Interviewer: The target is a LytR/CpsA/Psr regulator C-terminal domain-containing protein from an unclassified Frigoribacterium: MASTFGLSACSRDTFEERFASQLLIASDIGLDDSDSVAAVSGTGGGPTPTTLKYFLEGTDVGEEVAQGLTDAGFTADDSLNQVWEREKGGLHQLVVLTPYSSDESFAIERGTSDERYVASDDGIRVTIA

Our starting nanobody is: QVQLVESGGGLVQAGGSLRLSCAASGRTSDLLTMGWFRQAPGKEREFVAAILWTGGRTYYADSVKGRFTISRDNAKNTVYLQMNSLKPEDTAVYYCAADDHIWSEGFSYDIDYWGQGTQVTVSS

Backbone model:
């Protein structure tokens, strides 16, 4: 049995509430309207939740995402502008930006190697916690 | 698809230090969080420390804050746990763990990848 652990002392979420919050964050930062999105991961079924991730390809996607995060009230907490956070509605929210290169591949569904996104260009993986 | 291998455990006197290493191999691009849990005999496995693969954001259990430091080396796909000021109650099997989630409070879910564990024994 794998152990589970929370990193914040004061809140508890169900899978449905967490997923709904992740979708709202994606909307707030403009991902549901972005033409740069090449893939989305974390929408698969099953009892074990997957972190919602958007894969954006293109020359200016870093600036696009940073602008969306800023407009939604997130602030970066690191010198590389990769970890962004916001307090909203009593929730501590995190978005993590991970640069990737063309030809890298990533799982679309948790625990399967058969469904992978393969990058056709350099990009940014946007992970919504 | 990801294998985690711990090293660096051993026997040390109280007040001493150890550095644990965890090397990840396989499809490591999927990982977001790596960290350490520990389990003493007869107790449940408990969180120790975690680090985000990107950005270097770190998290610690209250019982180890100020004494333990987690770090990473991207080029080696390796995470380290520097354990200082060790106490007998730190005696446990330490497990490296990794996942494509940001680990959060109040939500139960299985972590995807675990190492085999490395024994740390702190004598008084």
């Amino acid at each position: 049995m794998a152990s589970t652990f929370g990193l914040s002392a004061c809140s508890r979420d169900t899978f449905e509430e967490r997923f709904a919050s992740q979708l709202l964050i994606a909307s707030d930062i403009g991902l549901d309207d972005s033409d740069s999105v090449a893939a989305v991961s974390g929408t698969g079924g099953g009892p074990t939740p997957t972190t919602l991730k958007y894969f954006l390809e293109g020359t200016d996607v870093g600036e696009e995402v940073a602008q969306g995060l800023t407009d939604a009230g997130f602030t970066a907490d690191d010198s590389l502008n990769q970890v962004w956070e916001r307090e909203k509605g009593g929730l501590h929210q995190l978005v993590v930006l991970t640069p990737y290169s063309s030809d890298e591949s990533f799982a679309i569904e948790r625990g399967t190697s058969d469904e992978r996104y393969v990058a056709s260009d350099d990009g940014i993986r946007v992970t919504i916690a | 698809q990801v294998q985690l291998v711990e090293s660096g455990g051993g026997l040390v006197q109280a007040g001493g230090s150890l550095r644990l290493s965890c090397a990840a191999s396989g499809r490591t691009s999927d990982l977001l969080t790596m960290g350490w849990f520990r389990q003493a005999p007869g107790k449940e496995r408990e969180f120790v420390a975690a680090i985000l693969w990107t950005g270097g954001r770190t998290y610690y259990a209250d019982s180890v804050k100020g004494r333990f430091t987690i770090s990473r080396d991207n080029a080696k796909n390796t995470v380290y746990l520097q354990m200082n000021s060790l106490k007998p109650e730190d005696t446990a099997v330490y497990y490296c763990a990794a996942d494509d989630h940001i680990w959060s409070e109040g939500f139960s879910y299985d972590i995807d990848y675990w190492g085999q564990g490395t024994q740390v024994t702190v004598s008084s």

Numbering each chain sequentially, how does it sit?

Designer: CDR1 lies against target strands around Ala107, Arg116 and Arg125. CDR2 meets target Gln82 and Glu85, CDR3 reaches from Pro49 and Lys53 to Arg110 and Ala129, and the framework touches the target's N-terminus. Every structure and outcome here is a model's prediction, plausible but unverified by experiment.

Interviewer: That design is our first reference. Binder Asp30 pairs with target Arg116, Thr54 hydrogen-bonds to target Thr98, and Glu105 touches target Leu7. Do D30S, T54I and E105R strengthen the hold?

Designer: No, predicted binding gets weaker, and no reliable pose emerges. Removing a salt bridge and a hydrogen bond may contribute, but the substitutions can't be separated.

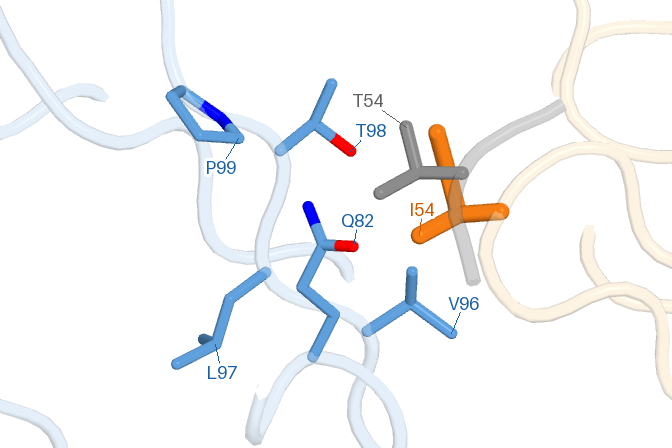
T54I near target Gln82, Val96 and Thr98, with the old side chain gray, the new orange and the target blue. These views use one predicted model apiece and draw its polar contacts as dashes; the text goes by what most predictions agree on, which may be fewer bonds.

Interviewer: Binder Ser29 hydrogen-bonds to target Ser105 and Arg125, while Leu31 grazes Arg125. How do S29P and L31F affect the bound state?

Designer: It is destabilised in the model. The pose shifts, Pro29 makes no lasting contact, and Phe31 still only grazes. Proline has neither a hydroxyl nor a backbone NH, so it probably suits this bonding site poorly.

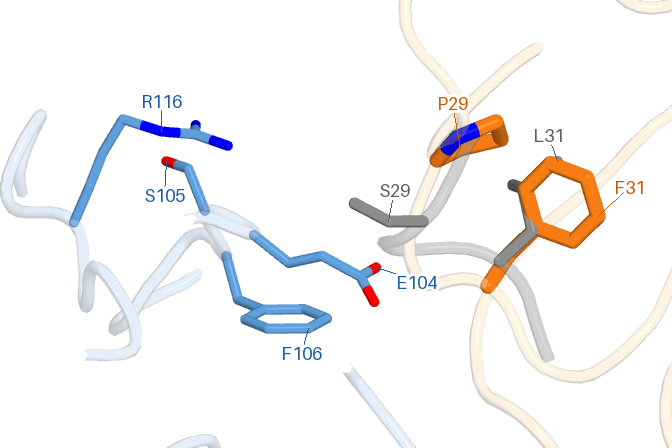
S29P and L31F beside target Ser105, Phe106 and Arg116.

Interviewer: Next come G55T, H101D and E105Y. Binder Gly55 bonds to target Gln82, His101 to target Pro49 and Arg110, and Glu105 touches target Leu7. How does this variant compare?

Designer: It is predicted to bind more weakly than the reference. The pose is uncertain, so contacts can't explain why.

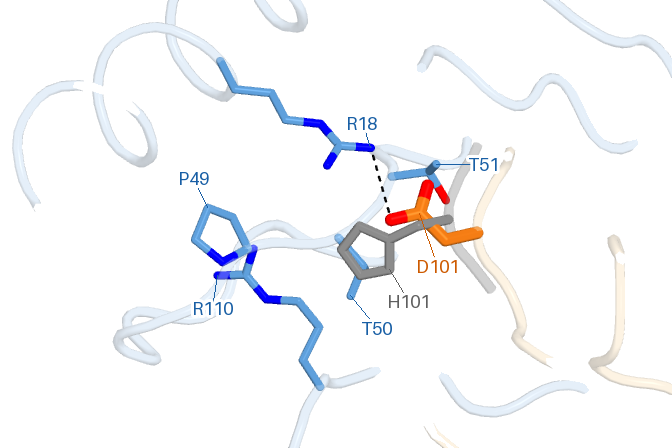
H101D among target Pro49, Thr51 and Arg110.

Interviewer: Binder Arg27 contacts target Ser113 and Arg116, Ser29 bonds to target Ser105, and Tyr109 rests on target Pro49. Would you expect R27Q, S29V and Y109W to help?

Designer: No, they should hinder engagement. Gln27 bonds to target Arg116, Val29 meets target Phe106, and Trp109 adds target Leu7 and Ser8. But binder His101 loses several contacts, which may outweigh those gains.

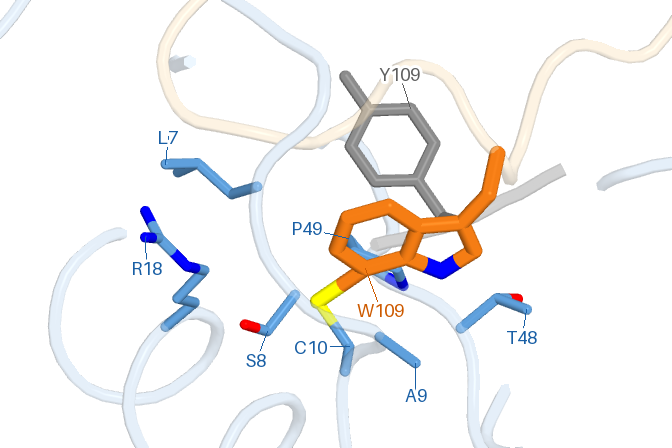
Y109W near target Leu7, Ser8 and Pro49.

Interviewer: Binder Asp100 forms a salt bridge with target Lys53, and His101 lies against target Thr51 and Arg110. Would D100F with H101D leave binding unaffected?

Designer: No, predicted binding drops sharply, with no trustworthy pose. Phenylalanine can't make that salt bridge, and an acid one position along apparently doesn't compensate.

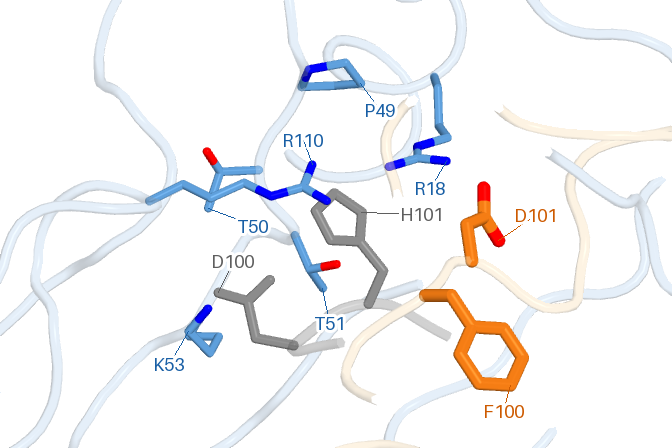
D100F and H101D laid onto the earlier pose, near target Thr51, Lys53 and Arg110.

Interviewer: Any penalty from D100F with Y109F, replacing that same acid and the tyrosine on target Pro49?

Designer: Yes, a predicted penalty, and the pose is again unresolved. Both D100F variants suffer, suggesting the acid matters, though neither isolates it.

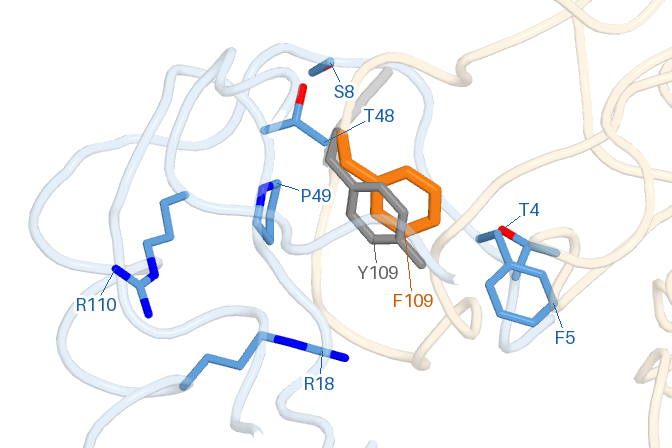
Y109F near target Phe5, Thr48 and Pro49.

Interviewer: Binder Asp30 bonds to target Ala107 and Arg116; Ser104 and Ile111 only skim the target. Do D30Y, S104Y and I111L strengthen the hold?

Designer: No, computed binding weakens. In a shifted pose, Tyr30 lies on target Phe106 and Tyr104 on target Arg18, while Leu111 remains peripheral. Aromatic packing seems a poor exchange for the salt bridge.

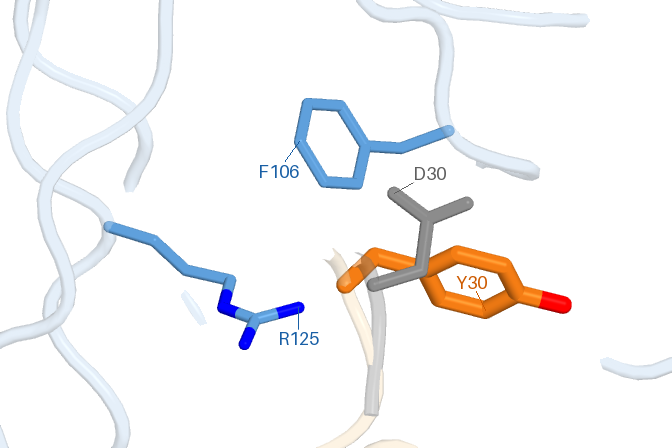
D30Y by target Phe106 and Arg125, with the old binder laid onto the new pose.

Interviewer: Binder Tyr59 brushes target Leu94, Phe107 touches target Asp13, Thr14, Arg18 and Pro49, and Asp110's backbone bonds to target Arg110. What do Y59A, F107W and D110G do to the bound state?

Designer: Its predicted stability is about unaltered, so the reference stays. The pose shifts, Trp107 keeps only target Pro49, and Ala59 and Gly110 have no steady partners. The lost contacts may be dispensable, or offset by binder Asp100 settling against target Lys53.

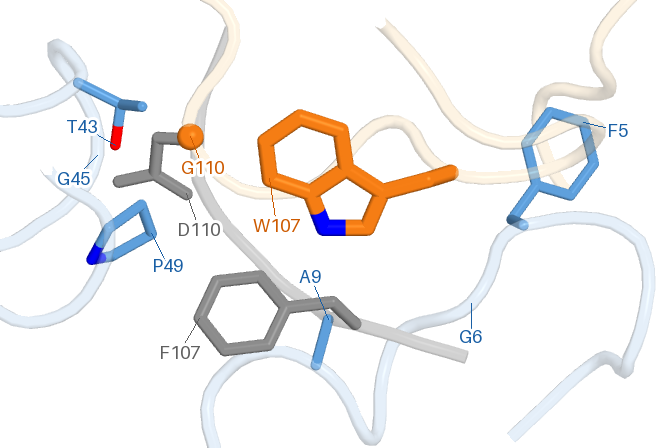
F107W and D110G near target Phe5 and Pro49, with the old binder laid onto the new pose.

Interviewer: Binder Gly55 bonds through its backbone to target Gln82, and Gly106 grazes target Ser8 and Ser11. How does the G55S, G106S variant compare?

Designer: It should bind more weakly than the reference. Ser55 keeps the bond, but the pose moves, Ser106 has no stable contact, and binder Thr54 loses target Gln82 and Thr98. Perhaps one loop needs glycine's flexibility.

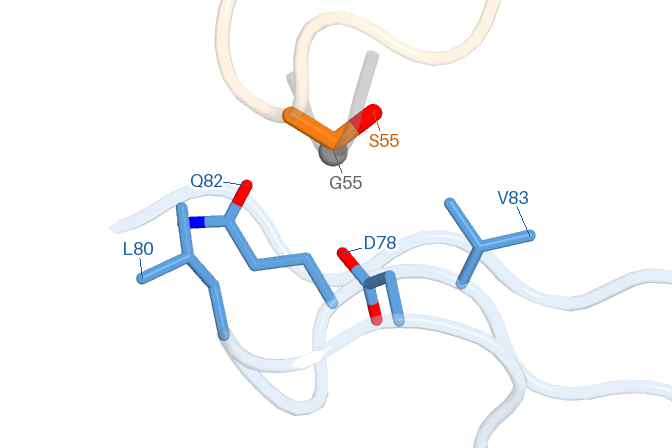
G55S beside target Asp78, Gln82 and Val83.

Interviewer: Binder Arg27 bonds to target Ser113 and sits near the like-charged Arg116, while Asp99 pairs with target Arg110. Would R27D and D99Y help engagement?

Designer: No, they should hinder it badly, and no dependable pose appears. Relieving repulsion sounds attractive, but Arg27's packing and Asp99's salt bridge may be worth more.

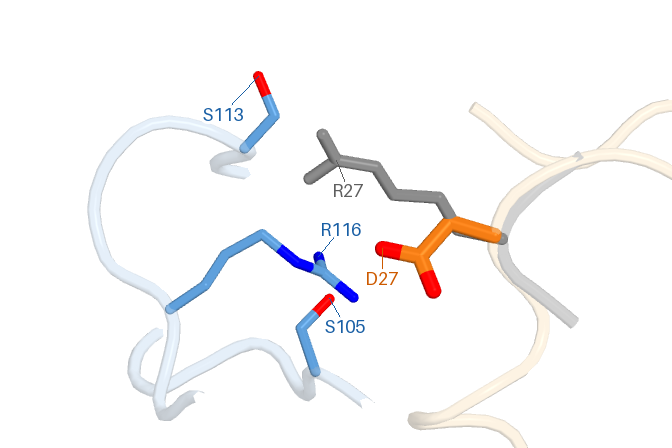
R27D laid onto the earlier pose, near target Ser113 and Arg116.

Interviewer: Binder Ile102 packs against target Val96 and Ala129, Ser104 grazes target Phe5, and Asp110 bonds to target Arg110. Would I102W, S104V and D110E leave binding unaffected?

Designer: No, modelled binding drops. Tryptophan may be too bulky there, though without a reliable pose that is conjecture.

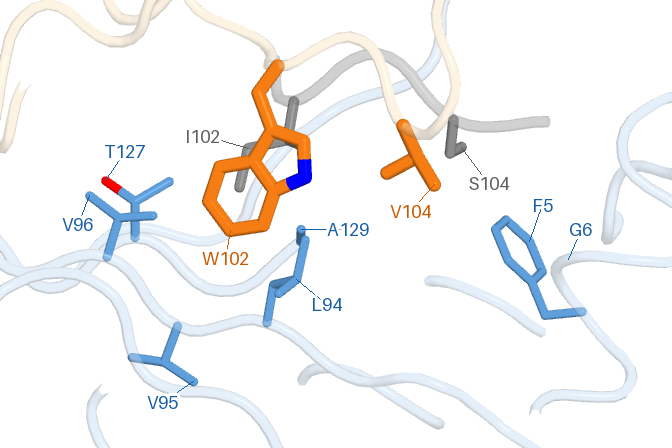
I102W and S104V near target Leu94, Val96 and Ala129.

Interviewer: Binder Leu32 rests on target Thr127, and Ile102 on target Val96 and Ala129. Any penalty from L32E and I102V?

Designer: None; it's a large predicted bonus, and this becomes the reference. Glu32 forms salt bridges with target Lys53 and Arg125 and hydrogen-bonds to Thr127. Val102 keeps its predecessor's partners and adds target Thr127. Some CDR3 contacts with target Arg110 go, but placing an acid between two positive side chains plausibly outweighs that.

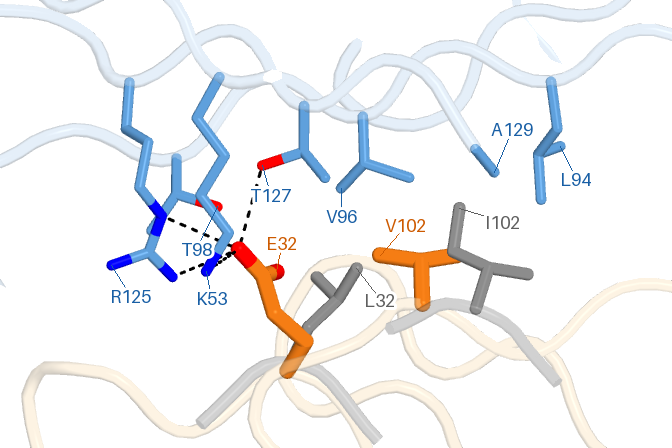
L32E and I102V among target Lys53, Val96, Arg125 and Thr127.

Interviewer: Binder Glu32 now bridges those two charges, and Asp30 pairs with target Arg116. Do D30S and E32L strengthen the hold?

Designer: No, predicted binding gets much weaker. The pose shifts, Ser30 makes only a backbone bond to target Arg125, and Leu32 lies on target Val96 and Thr127. Val102 is still present, so the loss points to one or both acids.

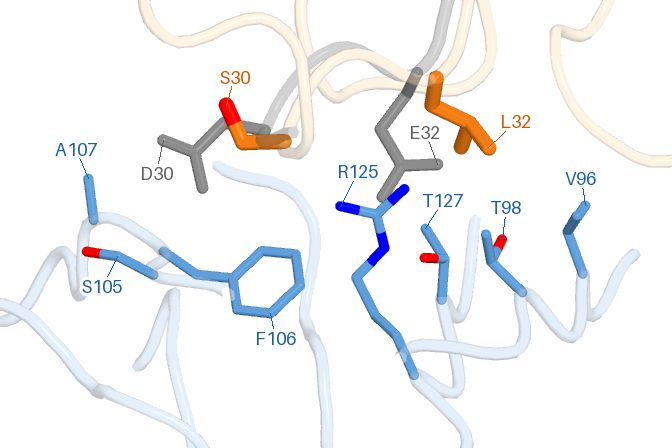
D30S and E32L near target Phe106, Arg125 and Thr127.

Interviewer: Binder Glu105 and Ser108 only brush the target's N-terminal stretch. How do E105R and S108G, with E32N at the bridging acid, affect the bound state?

Designer: It is strongly destabilised in the model. In a shifted pose, Asn32 hydrogen-bonds to target Arg125 but has no salt bridges, while Arg105 and Gly108 contribute little contact. Position 32 probably needs charge beyond mere polarity.

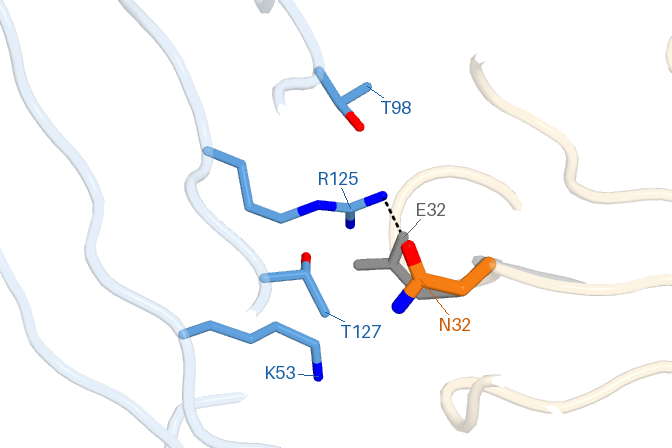
E32N near target Lys53, Arg125 and Thr127.

Interviewer: Binder Thr54 contacts target Gln82, Val96 and Thr98, His101 touches target Thr50 and Thr51, and Ser108 skims target Phe5. How does T54A with H101R and S108D compare?

Designer: It is predicted to bind more tightly, and becomes the reference. The pose shifts: Ala54 keeps only target Gln82, Arg101 packs against target Thr51 and Arg110 despite the like charge, and Asp108 pairs with target Arg18. Binder Gly55 also regains its bond to target Gln82. Any of these might contribute.

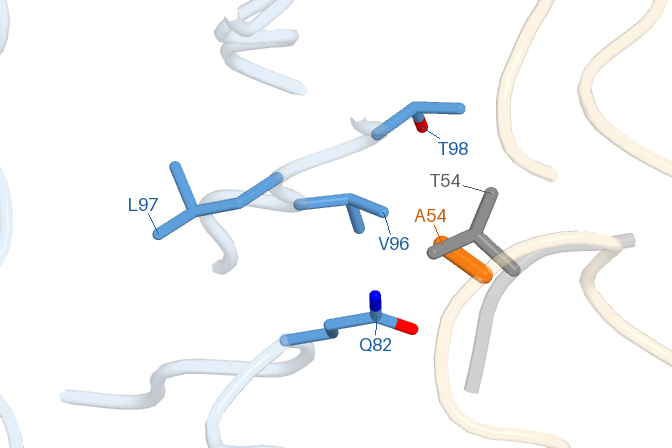
T54A beside target Gln82, Val96 and Thr98.

Interviewer: Binder Trp53 has no lasting target contact, and Ser104 grazes target Met1, Leu94 and Ala129. Would you expect W53L and S104R to help?

Designer: Yes, they should help, and both carry forward. Arg104 bonds to target His92's backbone and packs against Ala129. The pose adjusts, and binder Arg101 and Phe107 engage target Pro49. Arginine's reach may explain the gain, though Leu53, still without a steady partner, could act indirectly.

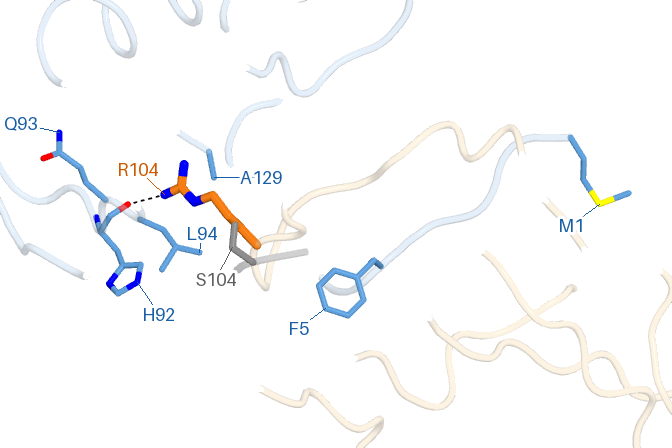
S104R near target His92, Leu94 and Ala129.

Interviewer: Which design comes out best?

Designer: The one from that round, carrying L32E, W53L, T54A, H101R, I102V, S104R and S108D. It is predicted to bind far better than the start, with a confidently modelled interface: QVQLVESGGGLVQAGGSLRLSCAASGRTSDLETMGWFRQAPGKEREFVAAILLAGGRTYYADSVKGRFTISRDNAKNTVYLQMNSLKPEDTAVYYCAADDRVWREGFDYDIDYWGQGTQVTVSS

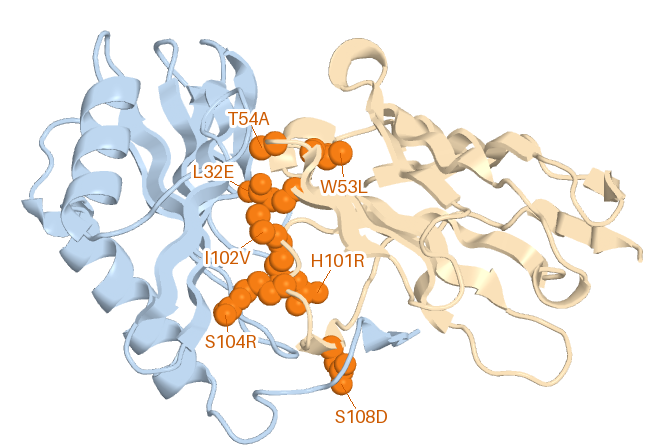
The final complex, target pale blue and binder pale orange, with changed side chains as orange spheres.

Interviewer: What does this target want from a binder?

Designer: The predictions favor acids facing its positive residues: binder Glu32 between target Lys53 and Arg125, Asp30 at Arg116, and Asp99 and Asp100 at Arg110. They favor compact, hydrophobic Val102 against target Leu94, Val96, Thr127 and Ala129, and accommodate arginines at binder 101 and 104 reaching target backbone. Small residues at binder 54 and 55 suit target Gln82, while binder aromatics cover target Phe5 and Pro49. Binder Asp108 ends up against target Thr4, so its earlier salt bridge looks optional.

They argue against removing the acids at binder 30, 32, 99 and 100, or putting proline at 29 or tryptophan at 102. Since every round combines substitutions, each single-position preference remains an inference.